An exposed strand lying beside a helix poses a mixed chemical problem. The strand offers backbone groups that can hydrogen-bond, while the surface around it mingles greasy side chains with charges of both signs, and a binder must compensate for the water it displaces from each polar group. That is the site on our target, a polyketide cyclase, and the binder is a nanobody.

The target sequence is: MPYPQAKVIAYLADFAHAVDWDPGTVSCERLGEGTVGEGSRWHNVTEFRGRRTELTYRLDTYTPDRLVFSGVSKTAETTDDLSFTPGAGSTVITYHATIRFKGLSALASPVLHREFERLGDEITTTMPRAVAQALG

The starting nanobody is: EVQLVESGGGLVQPGGSLTLSCAASGSSISIFAMAWYRQAPGKKRELVAEISSGGSTDYMDSVKGRFTISRDNAKNSVYLQMNSLRAEDTAVYYCAAYARLTRRTFTIHWGQGTLVTVSS

Structure prediction before any mutation:
């Protein structure tokens, strides 16, 4: 039985689940109530290079084949862009994360970008596992 | 596009053995991590065993020492040897494949499942 794309997307749309698939996420709590949709927000605590950073994430785009989240902290702005392509018995996920460092952090940008990319590469292993386990 | 077909399920007595097979077609599995999941009626799907593209294995605690996952890249197949079967192993077993396709793209593939029933 093919794995329904809608269930994959709904699991990932709730950003609180990032604790399951993002090794950098320490905690992630929904802000507000109601069904997850565009405009939903989370308070996220991320560990990056041994330091904990708090971000507010917002779900900017939620369609049958795309999720886009934006995150804001004192030191950075992030975007997590997920595209979904269904197939017979499969889902192809394209995950593209970007980060823009602010203020003095921008001066160390090449080093910080390298670590950000490394963590994103790890997600290509952890996300499929978390999705497969959660959607039963 | 990879397609996965499981086989080898059936009815077996407690203490018995079965070998599940997962045949892949459409693409080589050599780059894929392969896994077996199972889902009992009314329960969430759970990871049973996983084997990396390089051959490293991992198992859920309740099957360690009883189940063995293996891969044969030349035959494009993955196997689950199940020994000392128990009633709680009754479930539909699913083969899964994960691969990083590009730096930013990965895929999850599922088979259709094969039923294993452990019963006297």
């Amino acid at each position: 039985m093919p794995y329904p794309q809608a269930k994959v997307i709904a699991y990932l749309a709730d950003f609180a689940h990032a604790v399951d698939w993002d090794p950098g996420t320490v905690s992630c709590e929904r802000l507000g109530e109601g069904t997850v949709g565009e405009g939903s927000r989370w308070h996220n605590v991320t560990e990056f290079r041994g330091r904990r950073t708090e971000l507010t994430y917002r779900l900017d785009t939620y369609t049958p084949d795309r999720l886009v989240f934006s995150g804001v902290s004192k030191t950075a702005e992030t975007t997590d862009d997920l595209s979904f392509t269904p197939g017979a018995g499969s889902t192809v996920i394209t995950y593209h994360a970007t980060i823009r460092f602010k203020g003095l952090s921008a001066l160390a940008s090449p080093v910080l970008h390298r670590e950000f990319e490394r963590l994103g590469d790890e997600i290509t292993t952890t996300m499929p596992r978390a999705v497969a386990q959660a959607l039963g | 596009e990879v397609q996965l077909v499981e086989s080898g399920g059936g009815l077996v007595q407690p203490g018995g053995s079965l070998t599940l097979s997962c045949a892949a077609s459409g693409s080589s599995i050599s780059i894929f991590a392969m896994a077996w999941y199972r889902q009992a009626p009314g329960k969430k799907r759970e990871l049973v065993a996983e084997i990396s593209s390089g051959g490293s294995t991992d198992y859920m605690d309740s099957v360690k020492g009883r189940f063995t996952i293996s891969r044969d890249n030349a035959k494009n197949s993955v196997y689950l040897q199940m020994n000392s079967l128990r009633a709680e192993d009754t479930a539909v077993y699913y083969c899964a494949a994960y691969a990083r396709l590009t730096r930013r793209t990965f895929t999850i593939h599922w088979g259709q499942g094969t039923l294993v029933t452990v019963s006297s």

Every structure and outcome here comes from computation, and none from measurement. Numbering runs sequentially along each chain rather than by an antibody scheme, and residues belong to the binder unless marked as the target's.

The first candidate changes T to I at position 105, in CDR3, the third binding loop. The starting design has no reliable placement on the target, so we cannot say what T105 touches. In the modelled complex, this is an affinity-reducing edit. The placement stays uncertain, leaving no contacts to explain the loss, and T105 stays.

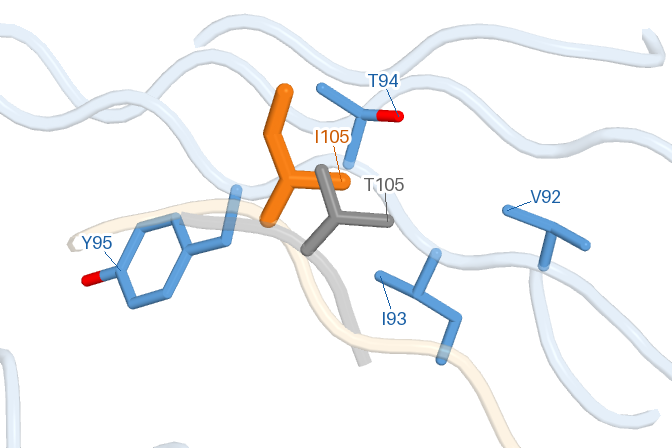
T to I at position 105 near target V92, I93, T94 and Y95, with the old side chain gray, the new one orange and target residues blue. Each close-up shows one of several predicted models, with close polar atoms joined by dashes; only those that persist from model to model count as bonds in the text.

Next come three CDR3 edits together: Y to M at position 98, R to K at position 103 and H to N at position 109, all at residues with undefined contacts. My read of the prediction is that there is probably no real difference. The binder still finds no clear position, and individual effects could be small or could cancel. We keep the starting design.

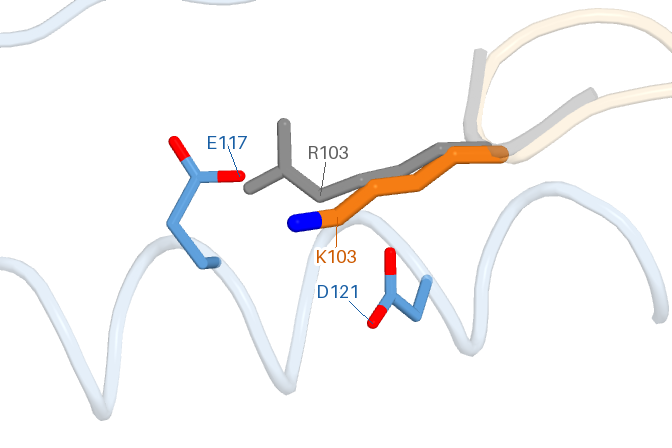
R to K at position 103, with target E117 and D121.

Back at the threonine, whose partners remain unknown, a candidate changes T to Y at position 105. The computed binding verdict is unfavorable. No dependable complex emerges, and the edit is dropped. Both replacements are larger than threonine, which may suggest a preference for a small polar residue.

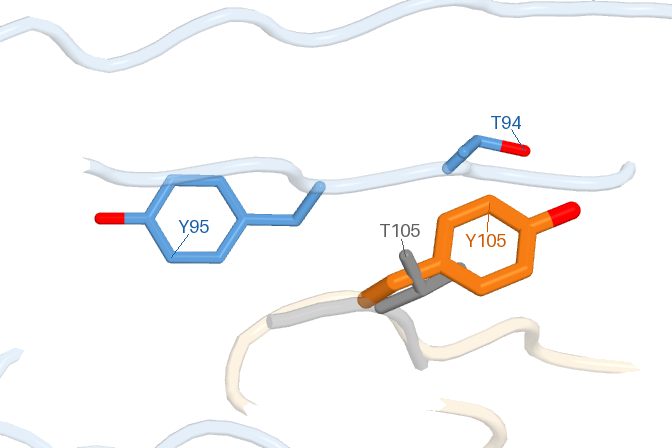
T to Y at position 105 beside target T94 and Y95, with the old binder laid onto the new pose.

One residue along, F to V at position 106 trades a ring with no assignable contacts for a short branched side chain. The predicted consequence is weakened binding. Lost nonpolar surface is a possible cause, though the geometry is too uncertain to tell. F106 stays.

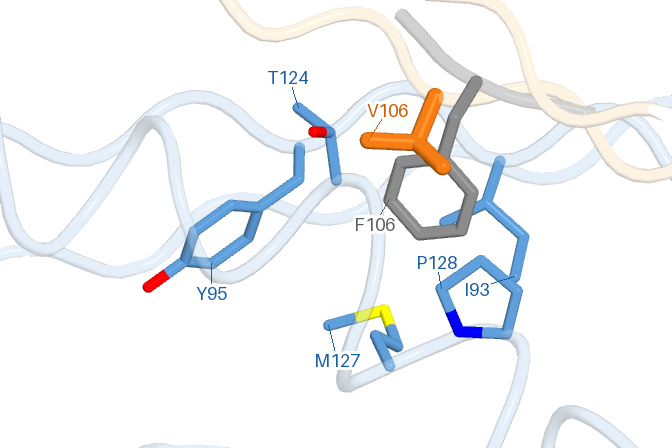
F to V at position 106, with target I93, Y95, T124, M127 and P128.

Changing Y to F at position 98 removes just a hydroxyl, again from a residue whose contacts are unresolved. Relative to the best design so far, this is predicted to be highly beneficial for binding. The nanobody now takes a definite position, with F98 resting against target P128, R129 and A132 on the helix. This patch probably welcomes an aromatic ring but accommodates a buried hydroxyl poorly. The earlier methionine brought no such gain, although it came with other edits. F98 is carried forward.

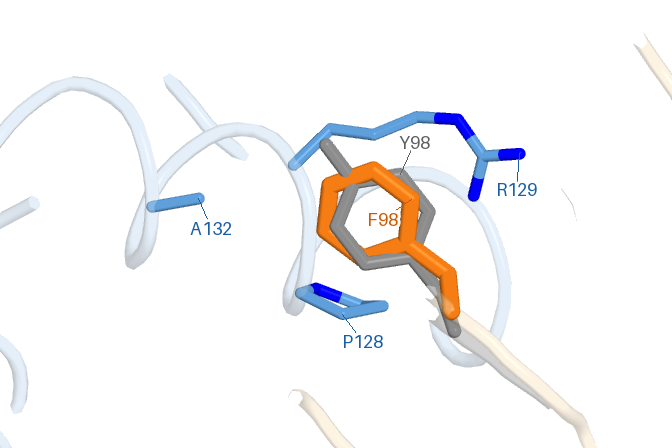
Y to F at position 98, with target P128, R129 and A132.

The next candidate combines E to D at position 50, R to N at position 100 and F to S at position 106. E50, in CDR2, forms a salt bridge with target R129, and R100 grazes target D121 and T124. F106 pairs its backbone with target I93 and nestles among target I93, T124, M127 and P128. The thing to know is that this set greatly weakens the modelled interaction. The defined placement disappears, and the set is discarded. A shorter acid or a missing ring could each be responsible, but the effects cannot be separated.

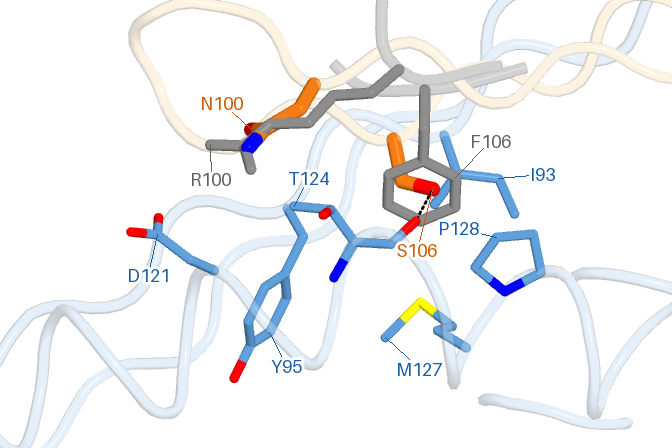
F to S at position 106 and R to N at position 100, with target I93, D121, T124, M127 and P128.

Now consider I to S at position 108. This CDR3 isoleucine makes a backbone hydrogen bond with target T91 and touches target T91, P128 and V131. For the computed complex, the edit is strongly affinity-reducing. The binder loses its settled position. Serine has the same backbone groups, so the likely cause is the missing hydrocarbon, and I108 is retained.

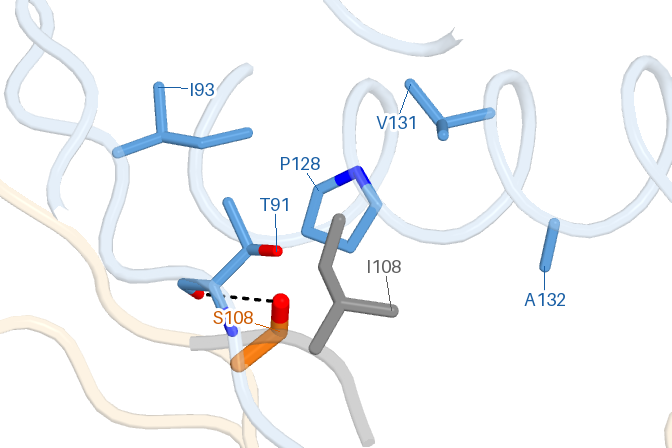
I to S at position 108, with target T91, I93, P128, V131 and A132.

With F to L at position 106, the side chain lying between target I93 on the strand and target T124, M127 and P128 on the helix stays hydrophobic. I read the prediction as a probable large loss in affinity. No trustworthy arrangement remains. Together with valine, this suggests that greasiness is insufficient without the ring's size and flat shape. F106 is kept.

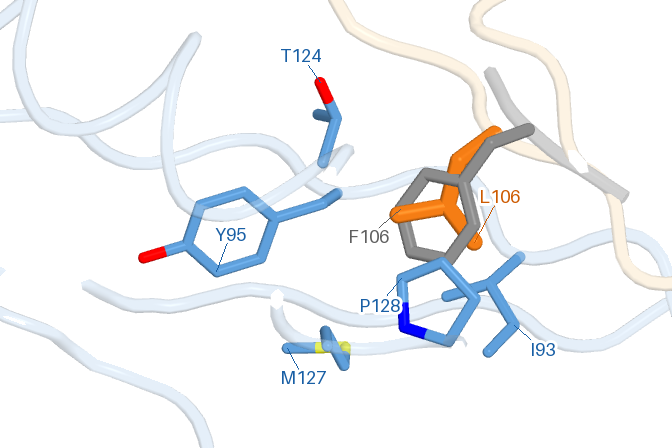
F to L at position 106, with target I93, Y95, T124, M127 and P128.

Another candidate changes H to T at position 109, where histidine leans on target S90. Here the predicted verdict on binding is unfavorable. Threonine still reaches target S90, but T107 loses its hydrogen bond to the backbone of target T91, I108 loses its packing against that residue, and W110 loses its packing against target G89. Histidine may help hold this whole stretch in place, and it stays.

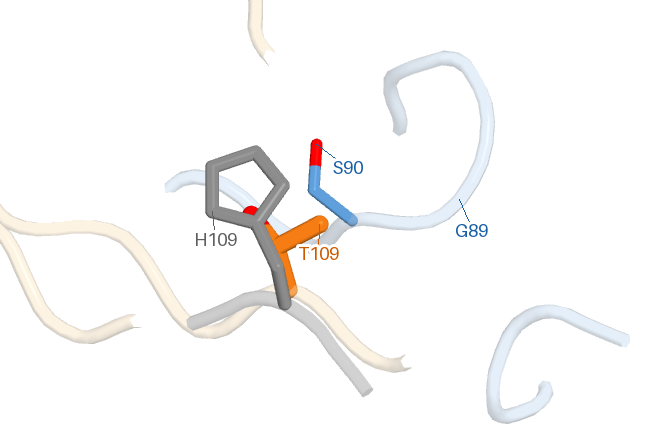
H to T at position 109, with target G89 and S90.

Changing I to Y at position 108 puts a larger side chain where isoleucine meets target T91, P128 and V131. The expected consequence is much weaker binding. The complex is no longer well defined, and the edit is set aside. Since serine also loses, this spot seems to want a medium-sized, fully nonpolar side chain.

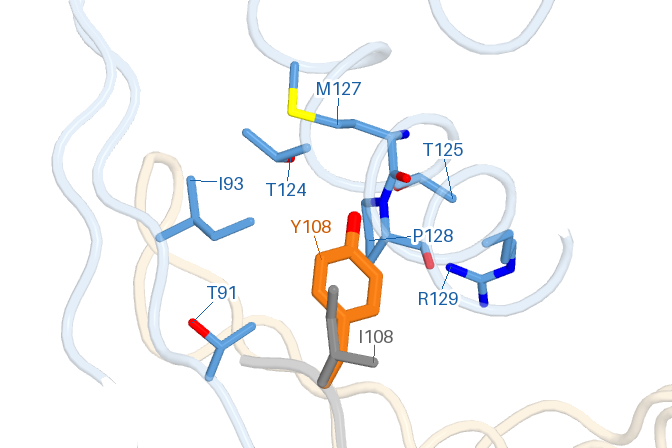
I to Y at position 108 near target T91, I93, T124, M127 and P128, with the variant laid onto the earlier design's pose.

Next are I to F at position 29 and A to D at position 33, both in CDR1, with T to S at position 107. I29 has no lasting target contact, A33 only brushes target R129, and T107 hydrogen-bonds to the backbone of target T91. Against the best design so far, the combination is predicted to benefit binding. D33 forms a salt bridge with target R129, F29 remains unengaged, and S107 gives up the hydrogen bond for light contact with target T91 and V92. L101 also gains packing against target V92. A second acid beside the arginine is a plausible explanation, though no candidate isolates it. All three edits are carried forward.

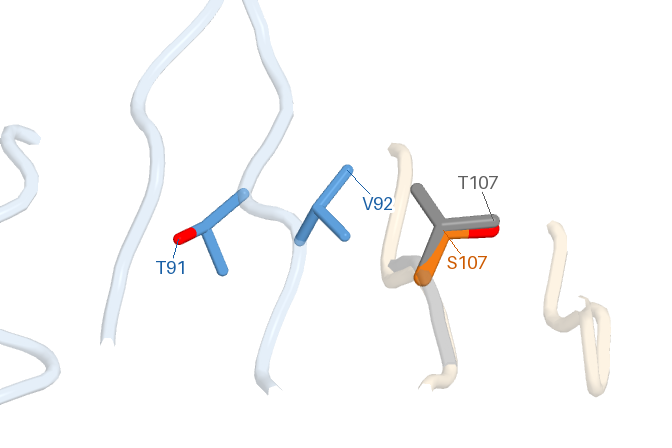
T to S at position 107, with target T91 and V92.

The following candidate changes R to H at position 103, F to Y at position 106 and H to Y at position 109. R103 pairs its charge with target D121, F106 sits between strand and helix, and H109 touches target S90. What matters is that the trio weakens the predicted interaction. Both tyrosines keep their predecessors' contacts, but H103 loses the salt bridge and I108 loses packing against target T91. New contacts from L47 to target Q133 and from R104 to target E117 and G120 apparently do not compensate. The lost charge or an added hydroxyl may be responsible, and none of the edits is kept.

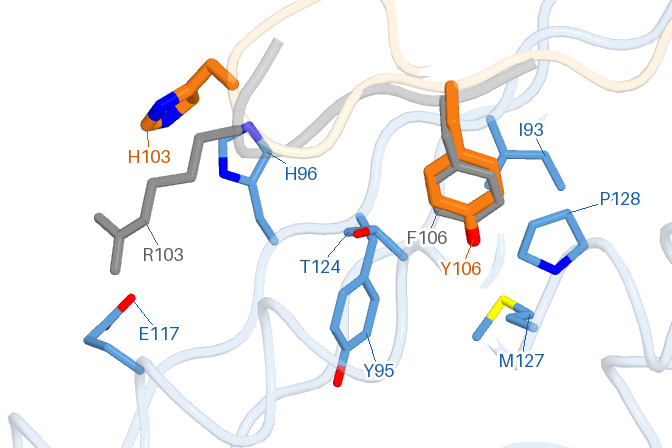
F to Y at position 106 and R to H at position 103, with target I93, Y95, E117, T124, M127 and P128.

Now take A to Q at position 99, a CDR3 residue with no persistent target contact. In the modelled complex, this edit is affinity-enhancing. Q99 makes no stable contact either, yet framework Y37 gains a hydrogen bond to the backbone of target R129, while R104 gains one to the backbone of target E117 and settles against target G120. The effect is presumably indirect, perhaps through the loop's shape. Q99 is carried forward.

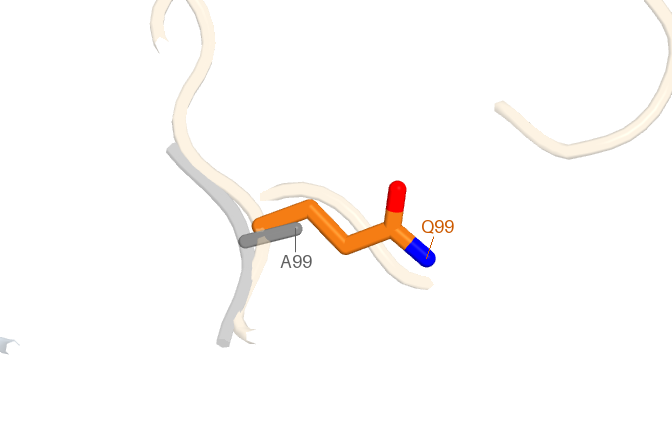
A to Q at position 99, with no target residue close enough to be drawn.

Changing F to Q at position 98 puts a polar amide in place of the ring against target P128, R129 and A132. My reading of the computation is that affinity probably falls sharply. The nanobody again lacks a clear placement, which supports the idea that this patch wants a nonpolar ring. F98 stays.

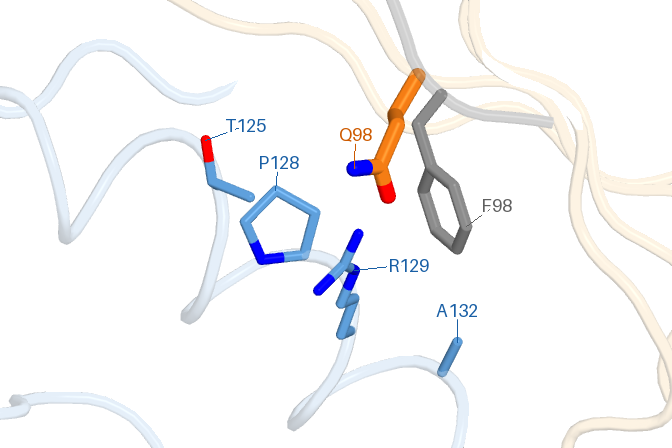
F to Q at position 98, with target T125, P128, R129 and A132.

Then F to Y at position 106 appears alone, adding a hydroxyl to the ring that contacts target I93, T124, M127 and P128. The modelled verdict is strongly unfavorable. Tyrosine keeps those contacts and the backbone bond, but R104 loses its hydrogen bond to the backbone of target E117, its packing against target G120 and its salt bridge with target D121. Meanwhile R100 pairs with target D121, R104 meets target H96, and binder Y94 meets target M1. Accommodating the hydroxyl seems to shift the loop, so an edit can keep its own contacts while disturbing its neighbors'. F106 is retained.

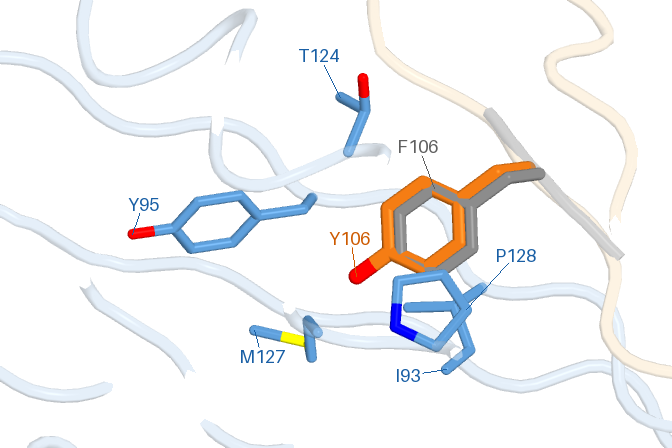
F to Y at position 106, with target I93, Y95, T124, M127 and P128.

Another candidate combines E to Q at position 50, R to Y at position 104 and F to L at position 106. E50 pairs with target R129, and F106 occupies its usual groove. R104 makes salt bridges with target E117 and D121, hydrogen-bonds to the backbones of target Y95 and E117, and lies against target Y95 and G120. The predicted consequence is greatly weakened binding. No reliable complex survives, and the edits are dropped. Leucine alone was already very costly, so we cannot tell what removing the two charges contributes.

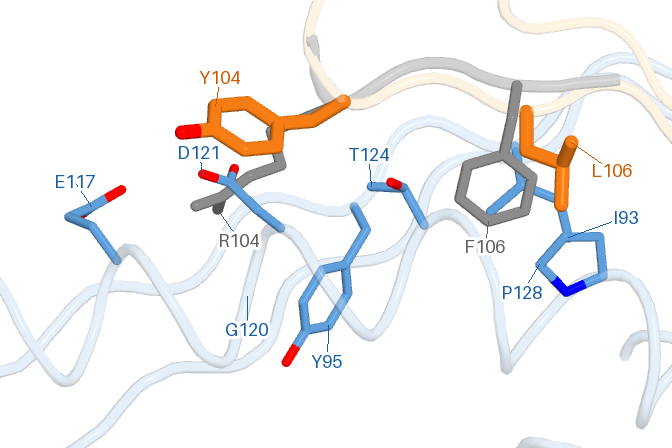
R to Y at position 104 and F to L at position 106 near target I93, Y95, E117, G120 and D121, with the variant laid onto the earlier design's pose.

The best design overall is the one that introduces Q99, and it also carries F29, D33, F98 and S107. It has a confidently modelled interface and is predicted to bind far better than the start.

Its sequence is: EVQLVESGGGLVQPGGSLTLSCAASGSSFSIFDMAWYRQAPGKKRELVAEISSGGSTDYMDSVKGRFTISRDNAKNSVYLQMNSLRAEDTAVYYCAAFQRLTRRTFSIHWGQGTLVTVSS

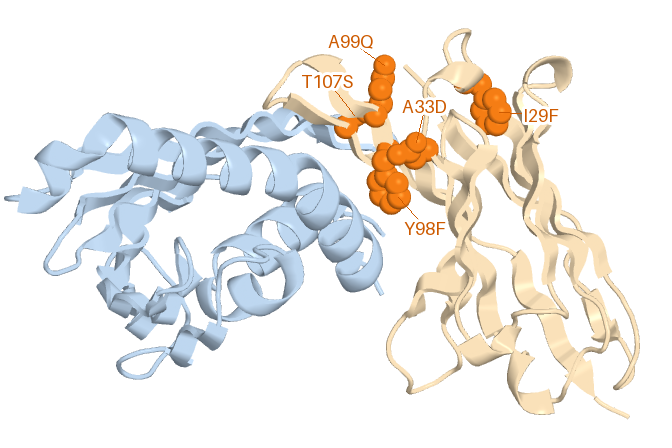
The whole final complex, with the target pale blue, the binder pale orange and the side chains that differ from the start as orange spheres.

For this target, the predictions favor a binder that runs alongside the exposed strand, with the backbones of R104, F106, I108 and W110 pairing with target Y95, I93, T91 and G89, respectively. They favor a closely fitted nonpolar cluster around target P128, made of phenylalanines at 98 and 106 and isoleucine at 108. Complementary charges flank it, with acids at 33 and 50 facing target R129 and arginines at 103 and 104 facing target E117 and D121, although none of these charges is tested alone. Histidine at 109 and glutamine at 99 appear to support contacts made by other residues. The predictions argue against bulkier residues at 105, where threonine hydrogen-bonds to target T94, and above all against resizing the three nonpolar side chains or giving them a polar group, even a single hydroxyl.